Designing a minibinder for a Burkholderiales polyketide cyclase protein

The target is the polyketide cyclase / dehydrase and lipid transport protein from Burkholderiales.

Target sequence: MELVKASGIAASTVIAVGPSKATDTVYHIHPTFNKLCIELNPHSQAVEILPALQSELRLHQIESRIYEAGTGGNNCEIWLHYVAYIEWAIPPFTNEYKTYLTTANLTLRNADGKVLSRSSYSLDPVYGMGKWSSMRSKIAPAVTAIVTGFEN

Starting binder sequence: MSKYPIRLNLKDAKKLIDFLKSKGLKYEEDDDGNYSFSGLTEEEFEKYYDEAIGDSPEEIKDDELYYLFIPYPDDDGIQVYVIYAIYKDN

Modelled complex:
């Protein structure tokens, strides 16, 4: 998991590929905000995406709390919904299967359920660049996209 | 313990976290109050859990936050345990 080891992992891979790119971004103009609620998705894979989401949101000065589905919300004006998918493979020069994130879909909604923004991370199916990159580095562009509307 | 994720209330989560810290395990705490402990096998974690918590953790109340303890391999394939808070304040 990269949330608690992100700095160490990034520093140890000199040849790591560059950051991923956000795809399929939709952004509707809305007031700025500095906190949101993340709805726990019990059907989504890669639960380690949650700490990574919180860390990336904090870089954008957004505080977050994670709530069980169907709970919380008296103070939640903005909701983040996510779906993450993983696959297993054996990395080069190793003998053990490891998981890696292939897709993450991120959606911001207001309390009424209207979509404010959405974006996605997808591992490039042809080149597979960044397959073994950290959870944080994979989702960082999509988090930026749903918060700012810019795909960088 | 073969049943993950493990759910603990604040009191029990603090007991387990403090116990793991006392064992000298390498750990990190992020700005959101989440913890990661590395260097644990599943067998070692279960042993420490039994020593710190035992068989009967307190029940989590309906409107009480709780912590999830989740094992997973990091980017290097090393087993870590991530602990993070889940809220349910209705």
């Amino acid at each position: 998991m990269e949330l608690v080891k992100a700095s160490g992992i990034a520093a140890s891979t000199v040849i790591a590929v560059g950051p991923s790119k956000a795809t399929d971004t939709v952004y509707h103009i809305h007031p700025t905000f500095n906190k949101l609620c993340i709805e726990l998705n019990p059907h989504s894979q890669a639960v380690e995406i949650l700490p990574a989401l919180q860390s990336e949101l904090r870089l954008h000065q957004i505080e977050s709390r994670i709530y069980e589905a169907g709970t919380g919300g008296n103070n939640c004006e903005i909701w983040l919904h996510y779906v993450a998918y993983i696959e297993w493979a054996i990395p080069p020069f190793t003998n053990e299967y490891k998981t890696y994130l292939t897709t993450a879909n991120l959606t911001l909604r207001n309390a009424d359920g209207k979509v404010l923004s959405r974006s996605s991370y997808s591992l490039d199916p042809v080149y597979g660049m960044g397959k073994w990159s950290s959870m944080r580095s994979k989702i960082a562009p999509a988090v930026t996209a749903i918060v700012t509307g810019f795909e960088n | 313990m073969s049943k993950y994720p493990i759910r603990l209330n604040l009191k029990d989560a603090k007991k387990l976290i403090d116990f793991l810290k006392s064992k000298g395990l390498k750990y990190e705490e992020d700005d959101d109050g989440n913890y990661s402990f590395s260097g644990l096998t599943e067998e070692e974690f279960e042993k420490y859990y039994d020593e710190a918590i035992g068989d009967s953790p307190e029940e989590i109340k309906d409107d009480e936050l709780y912590y999830l303890f989740i094992p997973y391999p990091d980017d290097d394939g090393i087993q870590v345990y991530v602990i993070y808070a889940i809220y349910k304040d209705n």

All structures and outcomes here come from computation, and none has been measured.

1. Binder N34, on strand 3, hydrogen bonds to target Q54. What does the mutation N34->S do? Result: Predicted affinity decreases, and the starting design stays. The variant cannot be placed reliably on the target, so its contacts are unknown. Serine is shorter than asparagine and may not reach Q54.

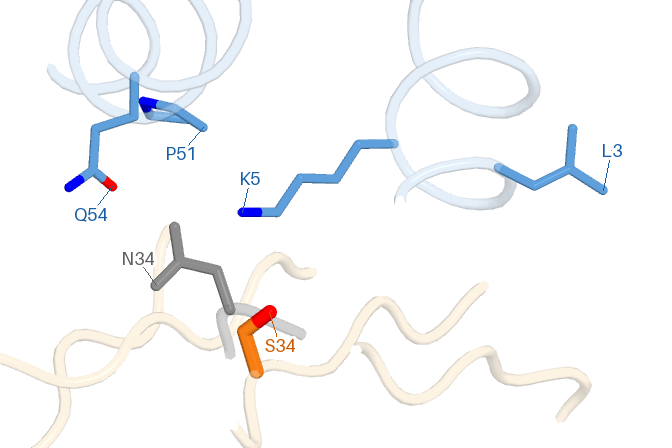
N34->S near target L3, K5, P51 and Q54, with the old side chain in gray, the new one in orange and target residues in blue. Here and below, any dashes link polar atoms that lie close in one sampled model; the text counts only contacts that most of the models share.

2. Binder E28, on strand 2, makes no lasting contact with the target. How does E28->Y fare? Result: Computed binding goes up, making this the best design so far. Y28 also has no regular partner, but the binder shifts: its D32 now rests against target R58, and its D74 forms a salt bridge with target K98. The benefit seems indirect, perhaps from removing a negative charge.

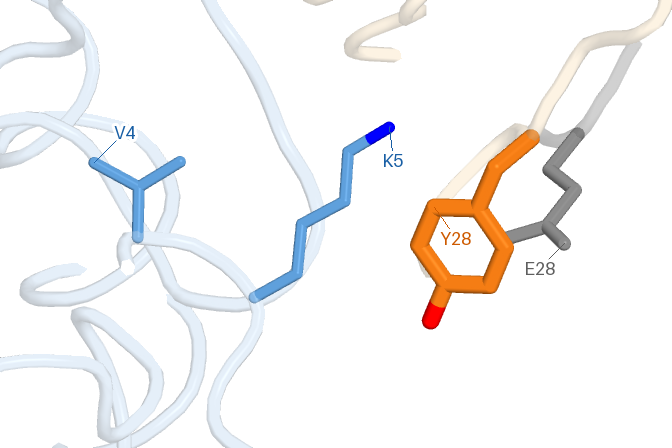
E28->Y with target V4 and K5.

3. Binder loop residue D32 lies against target Q54 and R58 and forms a salt bridge with the latter. What follows from D32->Y? Result: The variant is inferior by the score and is dropped. Tyrosine still touches both residues and hydrogen bonds to target R58, E63 and the backbone of S64. In this setting, those bonds apparently do not make up for the lost charge pair.

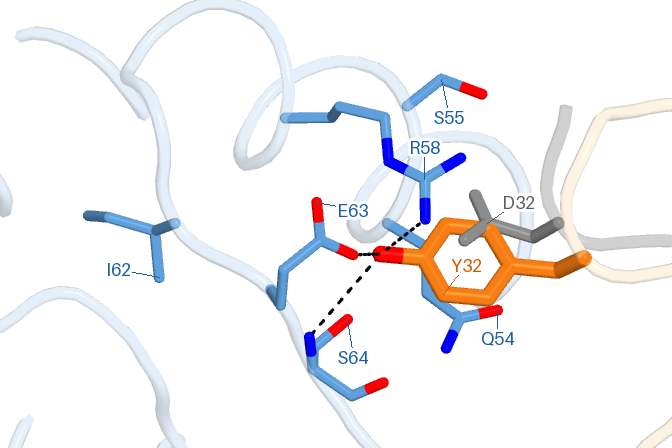
D32->Y among target Q54, S55, R58, I62, E63 and S64.

4. Binder R7 (strand 1) and D74 (loop) form salt bridges with target E68 and K98, respectively. Binder N34 touches target P51 and hydrogen bonds to Q54, while the binder's terminal N90 grazes target N74. What happens with R7->K + N34->I + D74->Q + N90->H? Result: Predicted affinity decreases sharply, and none is kept. No dependable complex emerges. Isoleucine's side chain cannot hydrogen bond and glutamine cannot form a salt bridge, so either could contribute, but their effects cannot be separated from the rest.

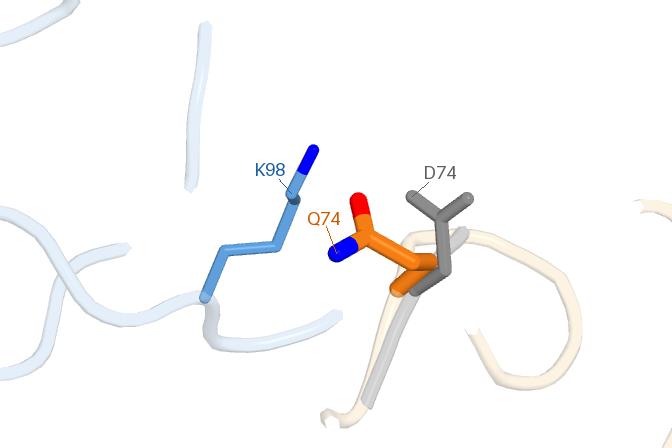
D74->Q and target K98, with the variant laid onto the earlier design's pose.

5. Binder D30, on strand 2, brushes target P51 and S55. In the binder's loops, D32 meets target Q54 and R58, while D74 and D75 pair with target K98. What is the effect of D30->E + D32->V + D74->E + D75->W? Result: Computed binding goes down steeply, so the round 2 design stays. The variant's position on the target is uncertain. Removing acidic partners of R58 and K98 is a plausible cause, though no mutation is tested alone.

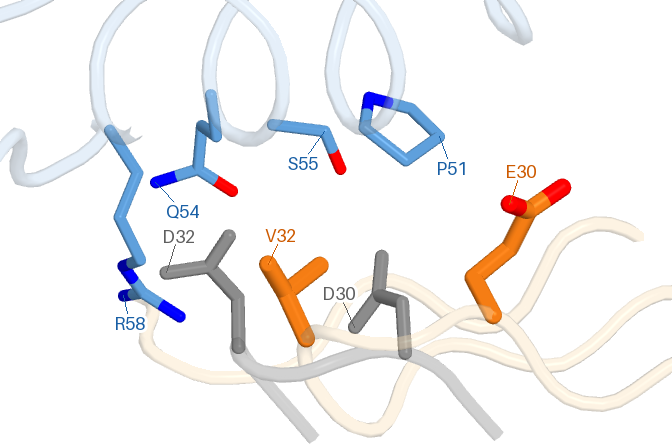
D32->V and D30->E near target P51, Q54, S55 and R58.

6. The backbone of binder loop residue D89 hydrogen bonds to the backbone of target G72. How does D89->F compare? Result: It is inferior by the score and is set aside. F89 finds no stable contact, and binder N34 loses its packing with target P51. A bulky ring may change how the chain end lies, which could cost even a bond made by the backbone.

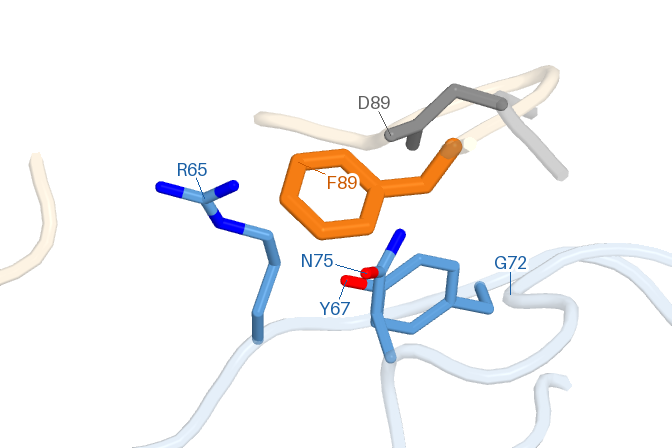
D89->F with target R65, Y67, G72 and N75.

7. On binder strand 5, A85 grazes target I66, while Y87 lies against target R65 and Y67 and makes backbone hydrogen bonds with I66 and E68. In the binder's loops, K88 touches target E68 and D75 pairs with target K98. What comes of D75->R + A85->W + Y87->M + K88->H? Result: Predicted affinity decreases greatly, and the set is discarded. No trustworthy placement is found. Arginine may repel K98, and the other mutations may disturb the pairing of strands, but the blame cannot be assigned.

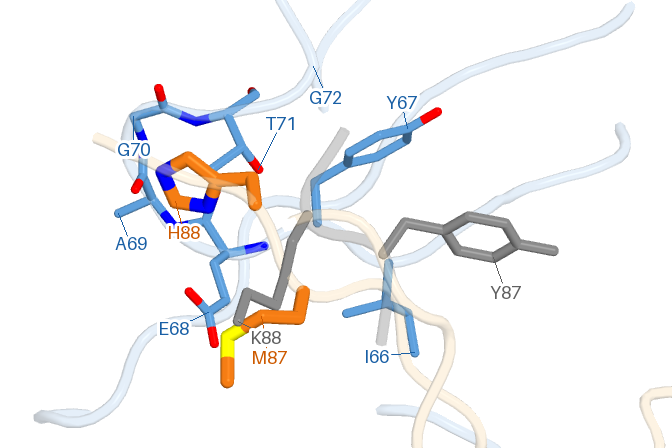
Y87->M and K88->H beside target residues I66 through G72, with the variant laid onto the earlier design's pose.

8. Binder I83, on strand 5, sits against target P51. What does I83->Q do? Result: Computed binding goes down by a wide margin, so I83 stays. The modelled complex is too uncertain to show new contacts. A polar amide is probably a poor substitute for a branched hydrocarbon against proline's nonpolar ring.

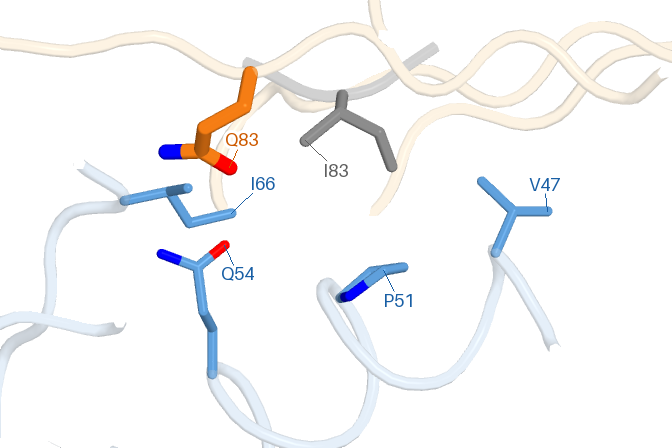
I83->Q near target V47, P51, Q54 and I66.

9. Binder A85 only just reaches target I66. What happens with A85->S? Result: Predicted affinity decreases, and alanine is retained. Serine hydrogen bonds to the I66 backbone, but binder D32 and N34 lose their packing against target R58 and P51, and binder D74 loses its salt bridge to target K98. The new bond seems to come at the expense of the fit elsewhere.

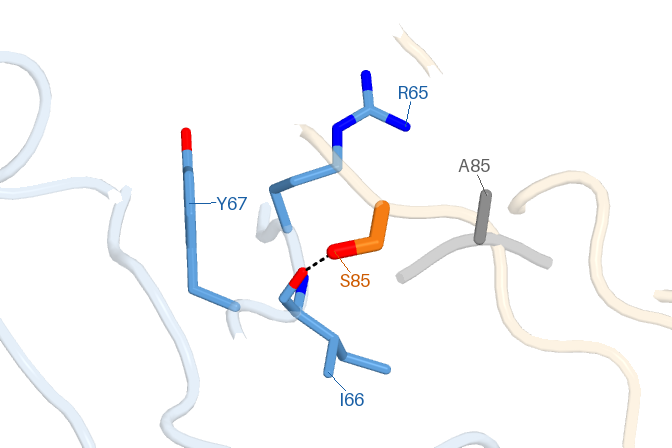
A85->S beside target R65, I66 and Y67.

10. Binder D32 meets target Q54 and R58, binder loop residue I70 touches target V47, and binder A85 grazes target I66. E42, on binder helix 2, has no regular target partner. How does D32->Y + E42->D + I70->K + A85->L fare? Result: It is far superior by the score and becomes the best design so far. Y32 lies against Q54 and R58 and hydrogen bonds to target E63. L85 still only grazes I66, and D42 and K70 make no lasting contact. As the binder shifts, its Y67 packs against target L40 and hydrogen bonds to target E68, its Y66 lets go of E68, and its N34 leaves target P51. Binder D31 gains a salt bridge with R58, which may explain why Y32 is tolerated here despite round 3. No single mutation can take the credit.

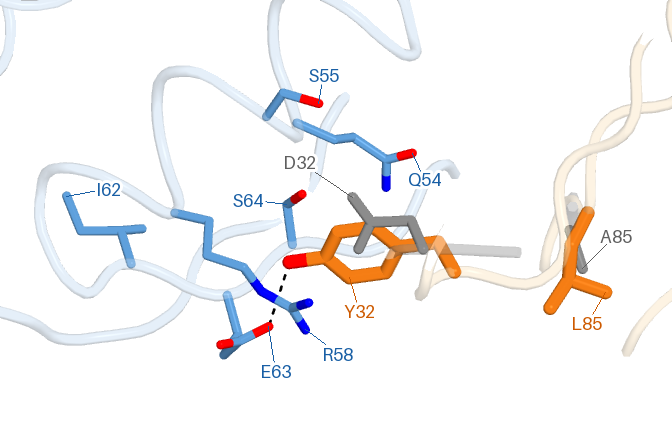
D32->Y and A85->L, with target Q54, S55, R58, I62, E63 and S64.

11. Binder Y84, on strand 5, covers V47, L50 and P51 of a target helix. What follows from Y84->E? Result: Computed binding goes down sharply, and Y84 stays. Glutamate merely brushes target I66, the binder moves, and its I86 and K88 lose contact with target E68 and T71, respectively. The nonpolar patch likely suits a broad ring much better than a charged group.

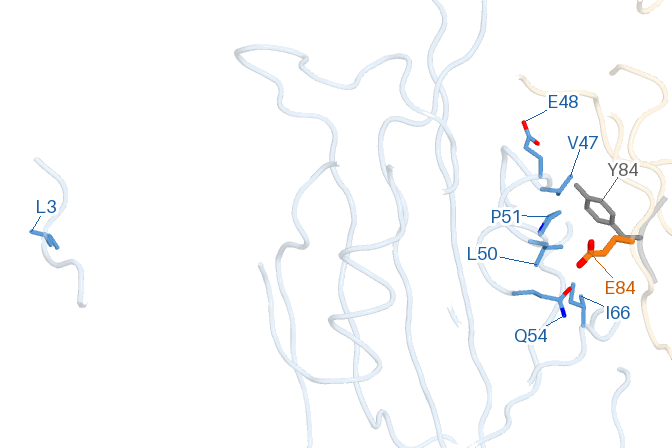
Y84->E with nearby target residues, including V47, L50, P51 and I66.

12. Binder L85 makes only glancing contact with target I66. What is the effect of L85->D? Result: The variant is far inferior by the score and is not kept. It has no reliable bound arrangement. The slight original contact does not explain so large a loss, but aspartate generally favors strands poorly, and its charge may be costly here.

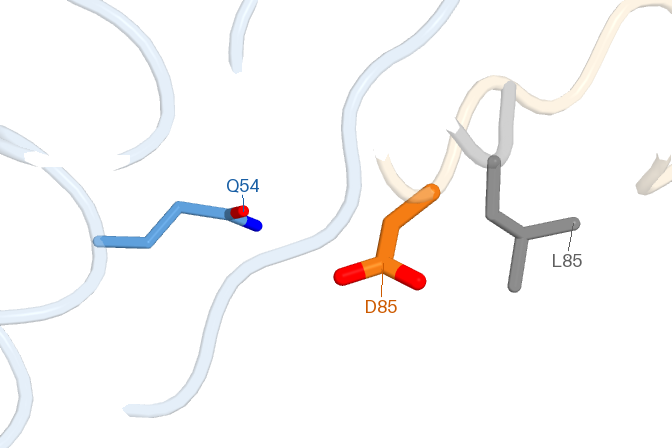
L85->D with target Q54.

13. Binder D76 sits in a loop without a persistent target contact. What does D76->P do? Result: Predicted affinity increases, and the mutation joins the best design so far. Proline has no regular target partner either, but binder Y32 and Y72 gain hydrogen bonds to target R58 and E48, respectively. Proline restricts the backbone and may hold the loop in a useful shape.

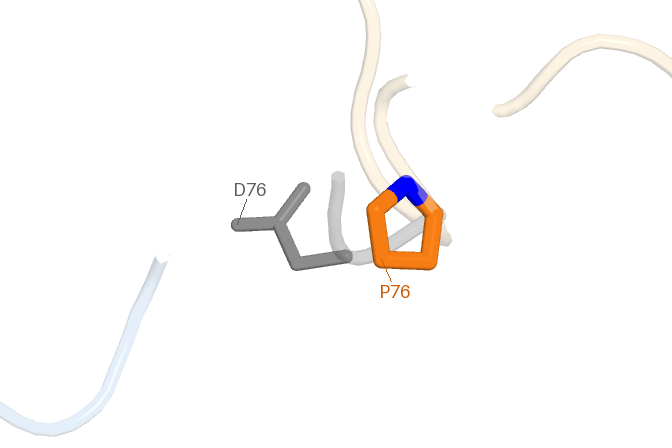
D76->P, with the old binder laid onto the new pose and no target residue close enough to draw.

14. Binder Y84 covers target V47, L50 and P51, and V82 on the same strand brushes target V47 and E48. In the binder's loops, K88 touches target E68 and T71, while K26 has no lasting contact. How does K26->D + V82->L + Y84->K + K88->R compare? Result: Computed binding goes down greatly, and the set is dropped. K84 and R88 only graze target I66 and G72, respectively, and D26 and L82 hold no contact. The binder shifts, its I86 leaves I66, and its Y87 loses both packing with target R65 and the backbone bond to I66. Round 11 makes the loss of Y84 a likely contributor, though the other mutations may matter too.

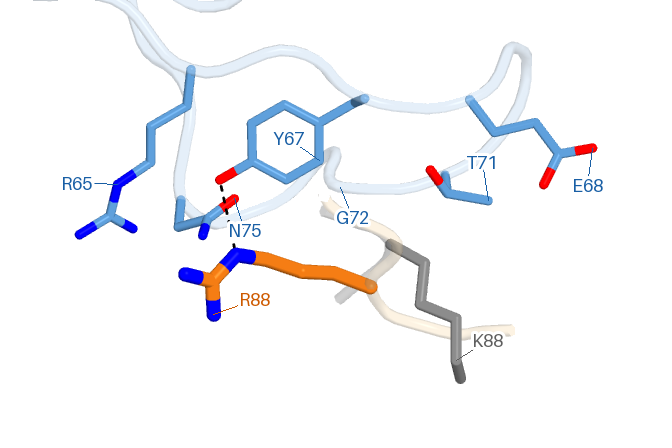
K88->R among target R65, Y67, E68, T71, G72 and N75.

15. Binder Y28 has no regular partner on the target. What happens with Y28->N? Result: Predicted affinity is about unchanged, and Y28 stays. N28 likewise makes no lasting contact, although binder I78 now touches target T99. This suggests that the gain in round 2 owes more to removing glutamate than to adding a ring.

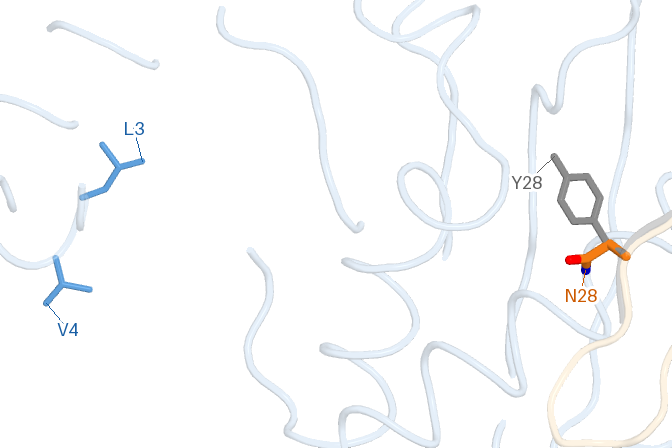
Y28->N with target L3 and V4.

The overall best is the round 13 design, which carries E28->Y + D32->Y + E42->D + I70->K + D76->P + A85->L. It is far superior to the start by the score, and its interface is predicted with confidence.

Final binder sequence: MSKYPIRLNLKDAKKLIDFLKSKGLKYYEDDYGNYSFSGLTDEEFEKYYDEAIGDSPEEIKDDELYYLFKPYPDDPGIQVYVIYLIYKDN

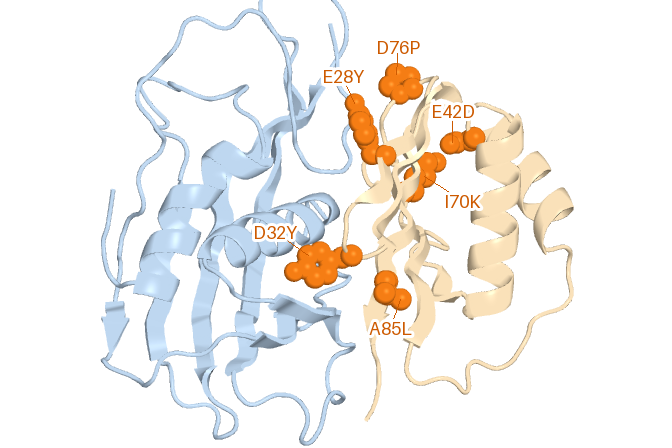
The final complex, with the target in pale blue, the binder in pale orange and side chains that differ from the start as orange spheres.

The predictions favor an interface built around binder strand 5. It needs a large ring such as Y84 over target V47, L50 and P51, flanked by nonpolar side chains at 83 and 85. Further along, binder I86 and Y87 lie against target R65 through Y67, and the Y87 backbone pairs with target I66 and E68.

Around this core, the favored design matches target R58 with acidic binder D31, and target E68 with basic binder R7 and a hydrogen bond from binder Y67. Binder Y32 and Y72 combine packing with hydrogen bonds, the first to target R58 and E63 and the second to target E48, while binder N34 offers an amide to target Q54. Away from direct contact, the predictions prefer an uncharged residue at binder position 28 and proline at 76. They disfavor charge at 84, polar replacements at 83 or 85, serine at 34, phenylalanine at 89, and removing the acid at 32 unless another pairs with target R58.